Interviewer: The target is a DUF2783 domain-containing protein from Pseudomonadota, and the sequence may be one domain of it.
Target: MSHLNRSPNIPDPDGFYEALIQAQRDLSDAQADAFLAKLVLILANHVGDRAVLTEARELARRNTLENPPQ
Starting antibody Fv, heavy chain then light, each numbered sequentially: VH: QVQLQESGPGLVKPSETLSLTCTVSGGFTSFKYFYWTWIRQSPGKGLEWIGHIDGKGNTYYNPSLKSRLTISIDTSKTQFSLKLSSVTAADTAIYYCVRGQIIFGSAIWGQGTMVTVSS VL: DIQMTQSPSSLSASVGDRVTITCQASQDINDYLNWYQQKPGKAPKLLIYDADILATGVPSRFSGSGSGTDFTFTISSLQPEDIATYFCQHTFKNLSAFGGGTKVEIK

This is the structural model for those sequences.
Amino acid sequence: MSHLNRSPNIPDPDGFYEALIQAQRDLSDAQADAFLAKLVLILANHVGDRAVLTEARELARRNTLENPPQ
Amino acid sequence: QVQLQESGPGLVKPSETLSLTCTVSGGFTSFKYFYWTWIRQSPGKGLEWIGHIDGKGNTYYNPSLKSRLTISIDTSKTQFSLKLSSVTAADTAIYYCVRGQIIFGSAIWGQGTMVTVSS
Amino acid sequence: DIQMTQSPSSLSASVGDRVTITCQASQDINDYLNWYQQKPGKAPKLLIYDADILATGVPSRFSGSGSGTDFTFTISSLQPEDIATYFCQHTFKNLSAFGGGTKVEIK
């Protein structure tokens, strides 16, 4: 059974985070929401493994509920 | 590489306010996607989490310190700060600032700054 | 408030020994448990996050396990450079607390 990789896997992760922030520059709140939704689907399609995608969704949901934003 | 540096007075009088600043430098200094944290360590004691602030300004404080504590961000200066009011000798410690991630575990620590509360 | 009870407070072992340190949370914290190493005069260094995941660049002789309330940190073969104090930390419910620490020494 495939499992989500939870170990570090992004080379230069701070560089990626900066690029992600720059991609949202000058977007309205509605545009930023849409951008992130589209990016999630593009990345999920590239991953292409339902077991991994399910685990990722469940982890993200659990973390959000257990460490909620204000 | 991102670096964190604590600054502020090393000596504070009892009943006054302890004020520290953490300056974030070395490339990727955006406050988004991270928790910006203060932690202290008393001589001969363990580590104590003080609190943290996220990129939207939401604060989370140690309940034992909450009534005396303010953590804030100044994005224009790439800094975040700690104010702890009404200090006593019990607040003498090494104070660290720390950048933490929410999901993939990383921590970047400042070198620490010693703060002594004494007359 | 969630308390972390760490044991032992200190231990002595020989080079090559397996070393085990435990932390117990006062309530269920899922896997939101980190392990840190601190050498004298230095800031703590993150070794393990989410109970069992090694941070970048951490040697494989370090490992963690557990979930819920009972957590274990293991050094499979103690090396001289592993002399340090080790701390657990929970990050549950947007709060945090550290265990009391375990000082590890070489006999």
The structures and binding effects discussed here were all calculated; none was measured in an experiment.

Interviewer: Take the starting design as the reference. Could you advise me whether heavy phenylalanine 28 to proline, isoleucine 102 to tyrosine and phenylalanine 104 to leucine weaken or strengthen the predicted grip?

Designer: They strengthen it, by a large predicted margin, so this candidate becomes the reference. In CDR-H1, Phe28 lay against target Glu18; Pro28 lies against target Asp14 and Tyr17. In CDR-H3, Tyr102 finds no steady contact and Leu104 only grazes target Ile10 and Tyr17. Compact proline may suit this patch better than a bulky greasy ring, but the three substitutions came together.

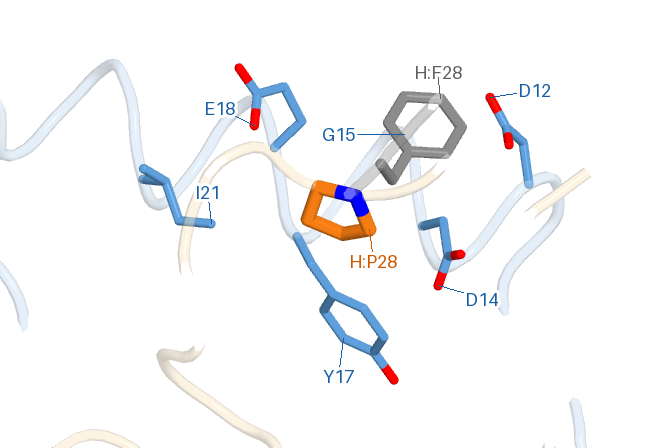
Heavy phenylalanine 28 to proline, old side chain gray and new one orange, near target Asp14, Tyr17 and Glu18 in blue. These views use one predicted model apiece and draw its polar contacts as dashes; the text counts only contacts that most of the models share.

Interviewer: Do heavy tyrosine 35 to serine, heavy serine 106 to glutamine and light asparagine 30 to serine reduce the predicted affinity?

Designer: No, they leave it about as it is, and the reference stays. In CDR-H3, Gln106 gains a hydrogen bond and packing with target Tyr17. In CDR-L1, Ser30 only grazes target Glu66, which Asn30 hydrogen-bonded. Heavy Ser35 just brushes target Pro69. My inference is that the gain and the loss roughly cancel.

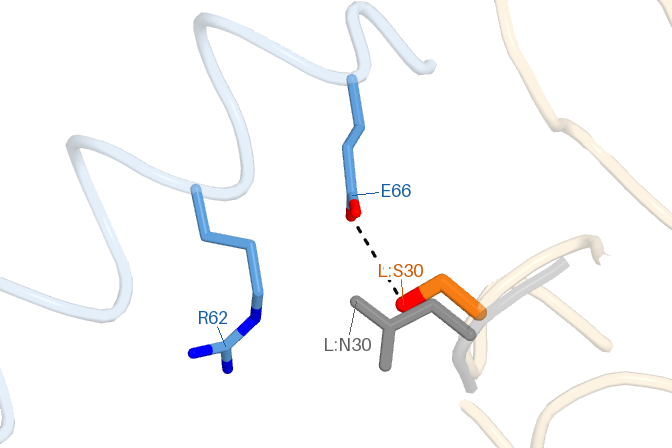
Light asparagine 30 to serine, near target Arg62 and Glu66.

Interviewer: Which way does predicted affinity move with heavy glycine 100 to phenylalanine, isoleucine 103 to leucine and serine 106 to glutamine?

Designer: Upward, plainly, and this candidate is the new reference. Gln106 again hydrogen-bonds and packs on target Tyr17, where Ser106 had no steady contact. Phe100 touches nothing steadily, and Leu103 loses Ile103's packing on target Leu59 and Asn63. The longer, polar glutamine probably helps by reaching Tyr17, though no candidate isolates it.

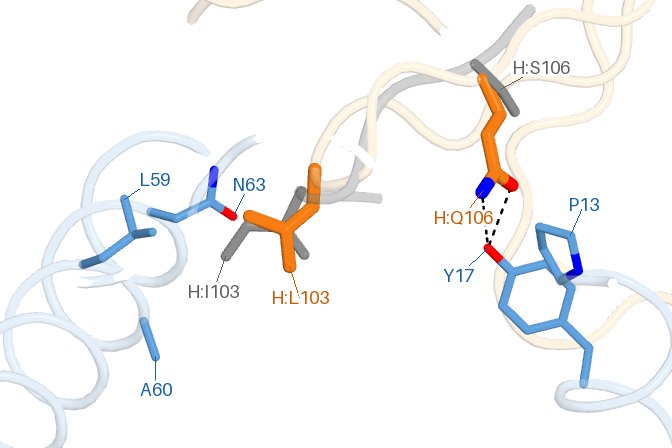
Heavy isoleucine 103 to leucine and serine 106 to glutamine, near target Tyr17, Leu59 and Asn63.

Interviewer: True or false: heavy proline 28 to phenylalanine, heavy glutamine 106 to leucine and light asparagine 30 to serine would cost the binder some predicted binding?

Designer: True, and the predicted loss is large; the reference stays. The model no longer places the complex confidently, so the new contacts can't be read. What was at stake is clear: Pro28 against target Asp14 and Tyr17, and Gln106's hydrogen bond to Tyr17, which leucine's nonpolar side chain cannot make. That may contribute.

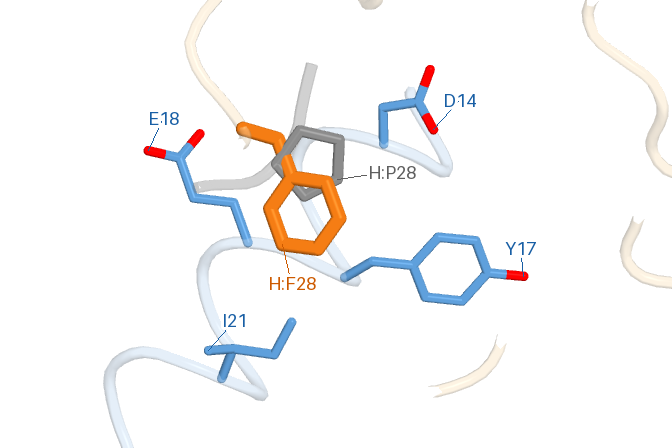
Heavy proline 28 to phenylalanine, near target Asp14, Tyr17 and Glu18.

Interviewer: Is predicted binding enhanced by heavy proline 28 to aspartate, light asparagine 30 to aspartate and light leucine 54 to arginine?

Designer: No, it is much diminished, and the reference stays. Heavy Asp28 merely grazes target Ile21, and neighboring Thr29 loses its hydrogen bonds to target Glu18. Light Asp30 gains a salt bridge with target Arg62 but sits near like-charged Glu66. Light Arg54, in CDR-L2, barely meets target Pro8, as Leu54 did. Adding negative charge beside an acidic patch is a likely problem.

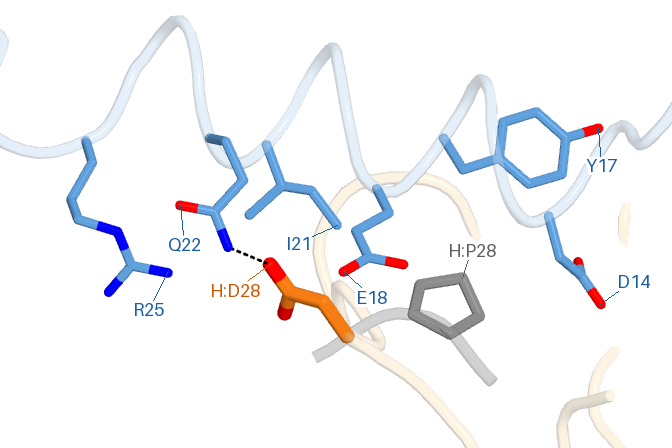
Heavy proline 28 to aspartate, near target Asp14, Tyr17, Glu18 and Ile21.

Interviewer: Could you tell me whether light asparagine 30 to arginine and light leucine 54 to tyrosine weaken or strengthen the predicted grip?

Designer: Neither; it is essentially unchanged, so the reference stays. Arg30 replaces a hydrogen bond to target Glu66 with a salt bridge, while Tyr54 only brushes target Pro8. The opposite charges match, yet the contacts don't show why this brings no gain.

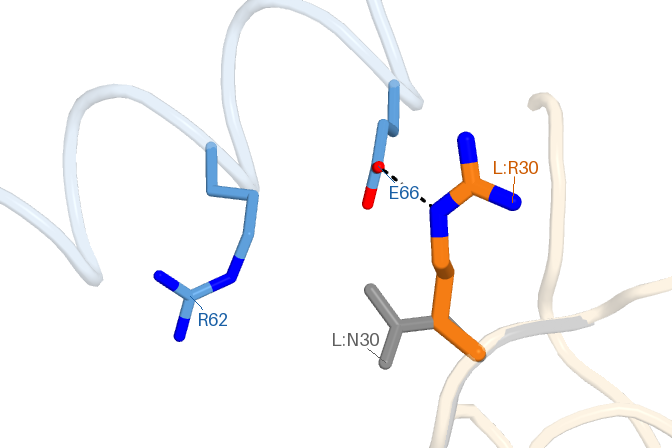
Light asparagine 30 to arginine, near target Arg62 and Glu66.

Interviewer: Do heavy tyrosine 35 to serine and light asparagine 30 to serine reduce the predicted affinity?

Designer: No, they raise it plainly, and this candidate becomes the reference. Light Ser30 keeps the hydrogen bond to target Glu66. Heavy Ser35 only grazes target Pro69, but heavy His52 and Tyr102 now pack on that proline, and Tyr102 pairs backbone to backbone with target Gln70. The smaller serine may let the neighboring loops settle, though the same pair brought no gain in an earlier background.

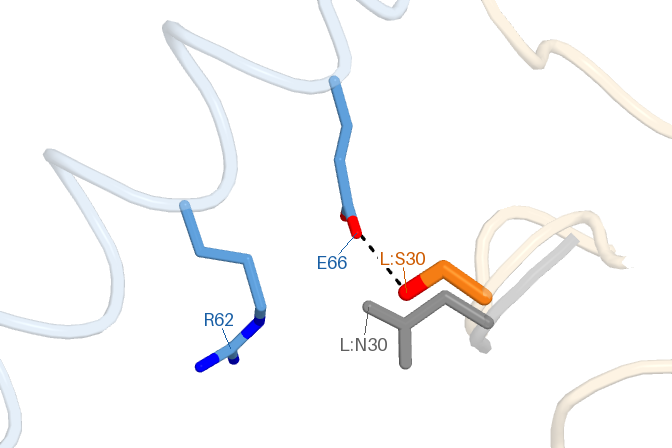
Light asparagine 30 to serine, near target Arg62 and Glu66.

Interviewer: Which way does predicted affinity go with heavy glutamine 101 to histidine, light isoleucine 53 to valine and light threonine 91 to serine?

Designer: Downward, by a large margin; the reference stays. Light Val53 still packs on target Arg6, but Ser91, in CDR-L3, loses Thr91's packing on target Pro69. Heavy His101 only grazes target Tyr17, much as Gln101 did. Heavy Tyr102 also loses Pro69 and its pairing with Gln70. Serine's missing methyl group may explain part of this.

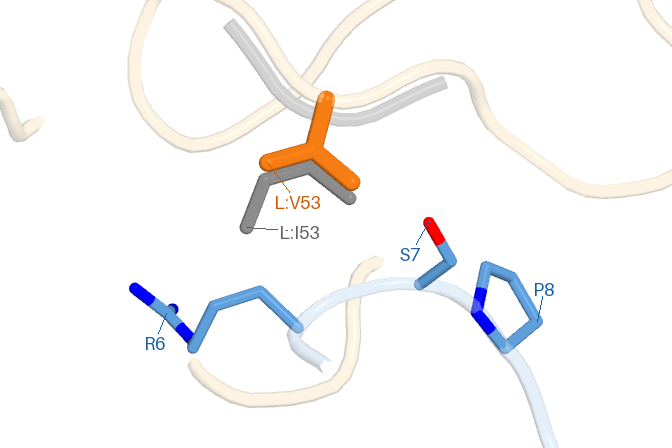
Light isoleucine 53 to valine, near target Arg6, Ser7 and Pro8.

Interviewer: True or false: heavy tyrosine 33 to serine, heavy leucine 104 to proline and light leucine 54 to methionine would cost some predicted binding?

Designer: True, a great deal is lost, and the reference stays. Tyr33 packs on target Leu20 and Ile21 and hydrogen-bonds target Gln24; Ser33 holds nothing steadily. The binder shifts, and Thr29 loses target Glu18. Pro104 trades target Tyr17 for Pro8, while light Met54 still only grazes Pro8. Serine is probably too small to replace the aromatic ring.

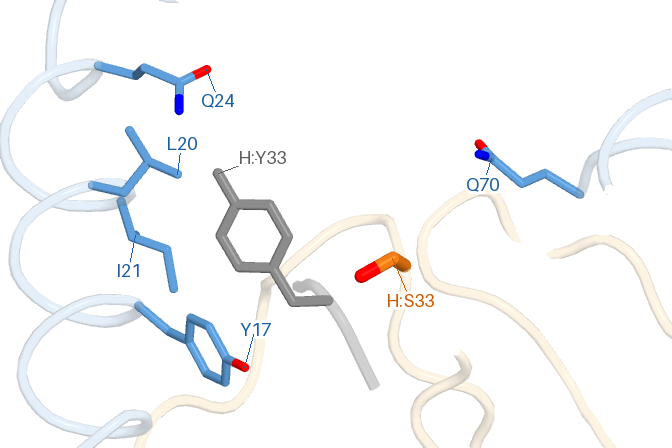
Heavy tyrosine 33 to serine, near target Leu20, Ile21 and Gln24.

Interviewer: Is predicted binding enhanced by heavy serine 30 to aspartate, heavy tyrosine 33 to asparagine and light isoleucine 53 to glycine?

Designer: No, it is greatly diminished, and the reference stays. Asn33 loses the same contacts with target Leu20, Ile21 and Gln24, the binder shifts again, and Thr29 lets go of Glu18. Asp30 still packs on Ile21, but light Gly53 no longer reaches target Arg6. Losing tyrosine's ring is a plausible cause, not an isolated one.

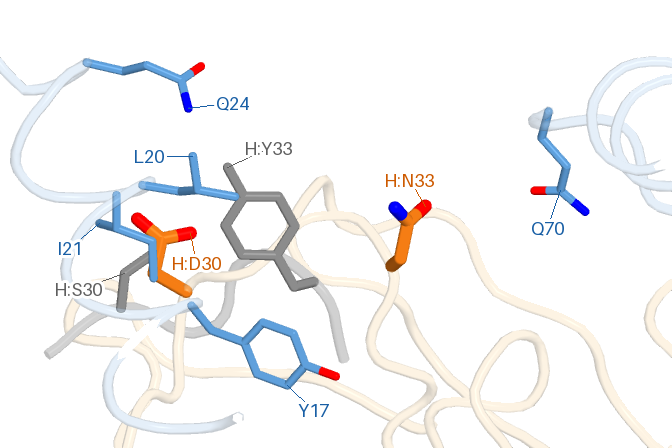
Heavy serine 30 to aspartate and tyrosine 33 to asparagine, near target Leu20, Ile21 and Gln24.

Interviewer: Could you say whether heavy leucine 104 to phenylalanine, light tyrosine 32 to phenylalanine and light isoleucine 53 to threonine weaken or strengthen the predicted grip?

Designer: They weaken it severely, and the reference stays. The predicted complex is too uncertain to read new contacts. In the reference, light Tyr32 hydrogen-bonds target Glu66, heavy Leu104 packs on target Tyr17 and light Ile53 packs on target Arg6. Phenylalanine lacks tyrosine's hydroxyl, so losing the Glu66 bond may matter.

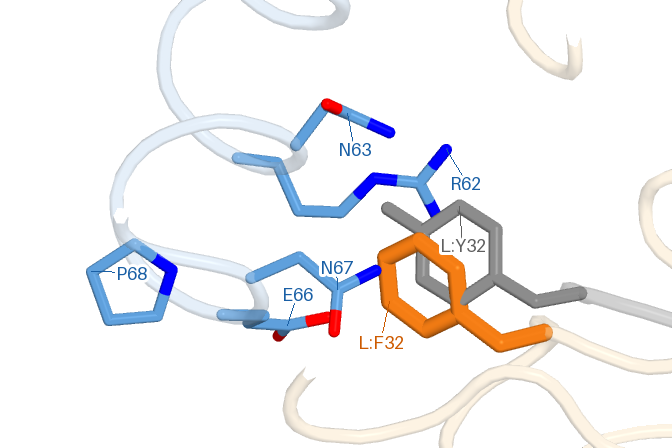
Light tyrosine 32 to phenylalanine, near target Glu66 and Pro68.

Interviewer: Do heavy glutamine 101 to tryptophan and light isoleucine 53 to aspartate reduce the predicted affinity?

Designer: Yes, heavily, and the reference stays. Trp101 actually gains packing on target Pro13 and Tyr17, and light Asp53 still packs on target Arg6. Meanwhile, heavy Ser30 gains a bond to Tyr17 as Thr29 loses Glu18. The bulky tryptophan may disturb that arrangement, but the contacts don't fully explain so large a drop.

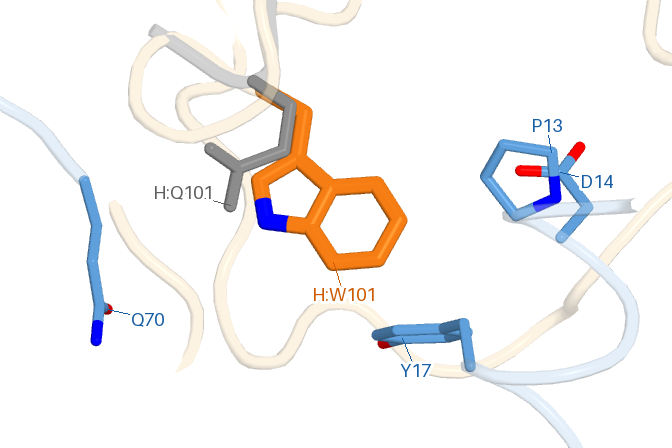
Heavy glutamine 101 to tryptophan, near target Pro13, Tyr17 and Gln70.

Interviewer: Which way does predicted affinity move with heavy tyrosine 102 to tryptophan, light tyrosine 32 to tryptophan and light isoleucine 53 to methionine?

Designer: Downward, plainly; the reference stays. Light Trp32 keeps the bond to target Glu66 and touches more residues, and Met53 still packs on target Arg6. Heavy Trp102, however, swaps Pro69 for Pro68 and loses the backbone pairing with target Gln70. Extra aromatic bulk may be costing that pairing.

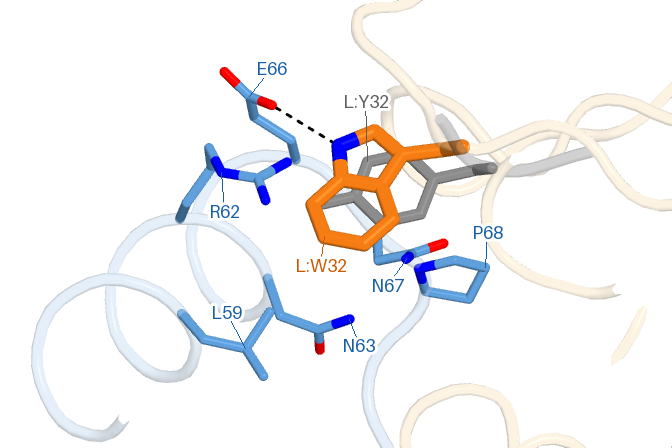
Light tyrosine 32 to tryptophan, near target Arg62, Asn63, Glu66 and Asn67.

Interviewer: True or false: heavy histidine 52 to tryptophan, light tyrosine 49 to phenylalanine and light asparagine 94 to threonine would cost some predicted binding?

Designer: True, a plain loss, and the reference stays. In CDR-H2, Trp52 packs on target Pro68 as well as Pro69. But light Phe49 lacks the hydroxyl and loses Tyr49's hydrogen bond to target Arg6's backbone, while Thr94 gives up Asn94's hydrogen bonds to target Asn67. Those lost polar contacts probably outweigh the added packing.

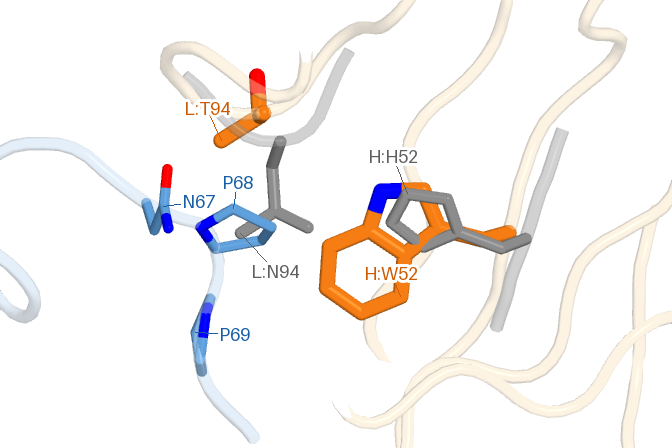
Heavy histidine 52 to tryptophan and light asparagine 94 to threonine, near target Asn67, Pro68 and Pro69.

Interviewer: Is predicted binding enhanced by heavy leucine 104 to valine, light serine 30 to asparagine and light tyrosine 49 to isoleucine?

Designer: No, it is much diminished, and the reference stays. Light Asn30 keeps its bond to target Glu66, but Ile49 loses both target Arg6 and Pro8. Heavy Val104 only grazes target Tyr17, where Leu104 packs. Valine's shorter side chain and isoleucine's lack of a hydroxyl are likely contributors.

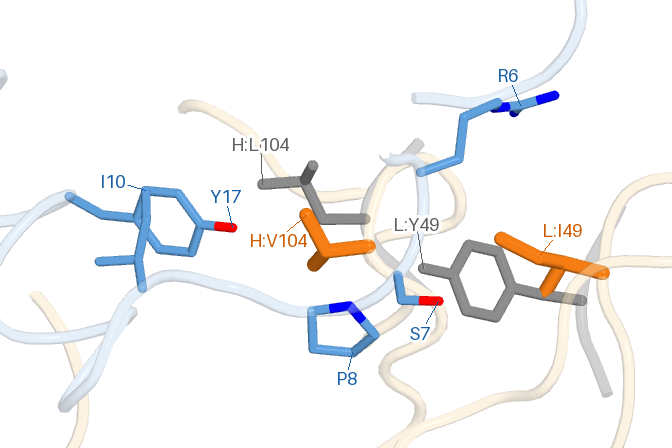
Heavy leucine 104 to valine and light tyrosine 49 to isoleucine, near target Arg6, Pro8 and Tyr17.

Interviewer: Could you advise whether light serine 30 to glycine and light aspartate 31 to glutamate weaken or strengthen the predicted grip?

Designer: They weaken it plainly, and the reference stays. Gly30, without a side chain, loses the bond to target Glu66. Glu31 moves its salt bridge from target Arg6 to Arg62, near like-charged Glu66. The longer acid may be a poorer fit, even with its charge preserved.

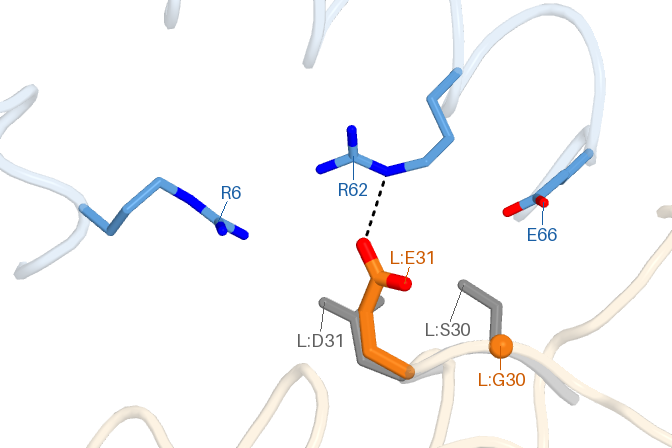
Light serine 30 to glycine and aspartate 31 to glutamate, near target Arg6, Arg62 and Glu66.

Interviewer: Do heavy proline 28 to serine, light leucine 54 to phenylalanine and light lysine 93 to glycine reduce the predicted affinity?

Designer: Yes, by a large margin, and the reference stays. Heavy Ser28 only grazes target Glu18 and Ile21, and Thr29 again loses Glu18. Light Gly93 keeps its backbone pairing with target Glu66 but loses the lysine side chain's bond to Leu65's backbone. Phe54 adds nothing beyond grazing Pro8. Small, polar serine probably replaces proline's packing poorly.

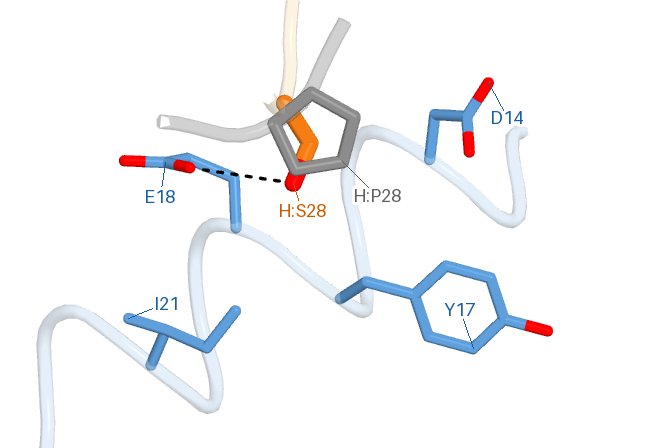
Heavy proline 28 to serine, near target Asp14, Tyr17, Glu18 and Ile21.

Interviewer: Which way does predicted affinity go with heavy tyrosine 102 to leucine and leucine 104 to phenylalanine?

Designer: Downward, plainly; the reference stays. Leu102 loses packing on target Pro69 and the backbone pairing with Gln70. Phe104 only grazes target Pro8 and Tyr17, where Leu104 packs. Losing the aromatic ring at 102 and adding bulk at 104 may both hurt.

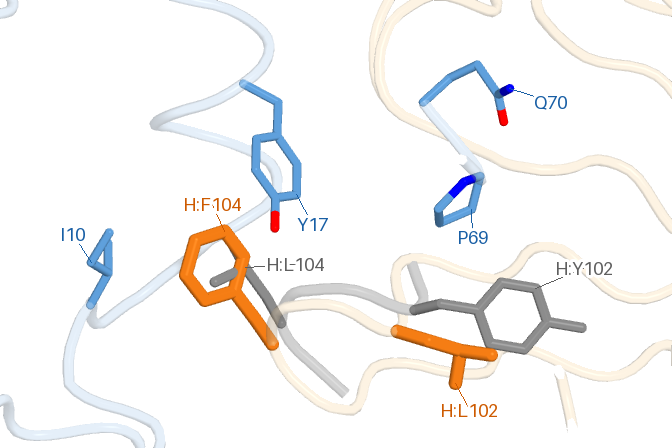
Heavy tyrosine 102 to leucine and leucine 104 to phenylalanine, near target Tyr17, Pro69 and Gln70.

Interviewer: Which design is the overall best?

Designer: The reference set by heavy Ser35 with light Ser30, which also carries heavy Pro28, Phe100, Tyr102, Leu103, Leu104 and Gln106. Its predicted improvement over the start is large.
Best design: VH: QVQLQESGPGLVKPSETLSLTCTVSGGPTSFKYFSWTWIRQSPGKGLEWIGHIDGKGNTYYNPSLKSRLTISIDTSKTQFSLKLSSVTAADTAIYYCVRFQYLLGQAIWGQGTMVTVSS VL: DIQMTQSPSSLSASVGDRVTITCQASQDISDYLNWYQQKPGKAPKLLIYDADILATGVPSRFSGSGSGTDFTFTISSLQPEDIATYFCQHTFKNLSAFGGGTKVEIK

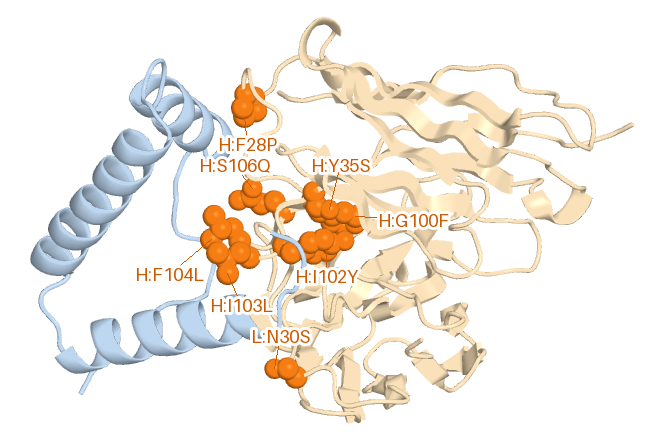
The whole complex, with the target pale blue, the binder pale orange and the side chains changed from the start as orange spheres.

Interviewer: What does this target want from a binder?

Designer: The predictions favor a snug heavy-chain first loop: proline at 28, Thr29 bonded to target Glu18, and tyrosine at 33 for Leu20, Ile21 and Gln24. Every candidate that loses the Thr29 contacts falls far. In CDR-H3, they favor tyrosine at 102 near Pro69 and Gln70, leucine at 104 and glutamine at 106, both against Tyr17.

On the light chain, they favor acids at 31 and 50 for target Arg6, hydroxyl-bearing tyrosines at 32 and 49, and asparagine at 94 for Asn67. Position 30 tolerates several polar side chains, and no replacement for Ile53 appears in an improved candidate.

Avoid acid at heavy 28, small residues at heavy 33, and bulk added merely for more contact. Most substitutions were tried in groups, so these are leanings, not isolated effects.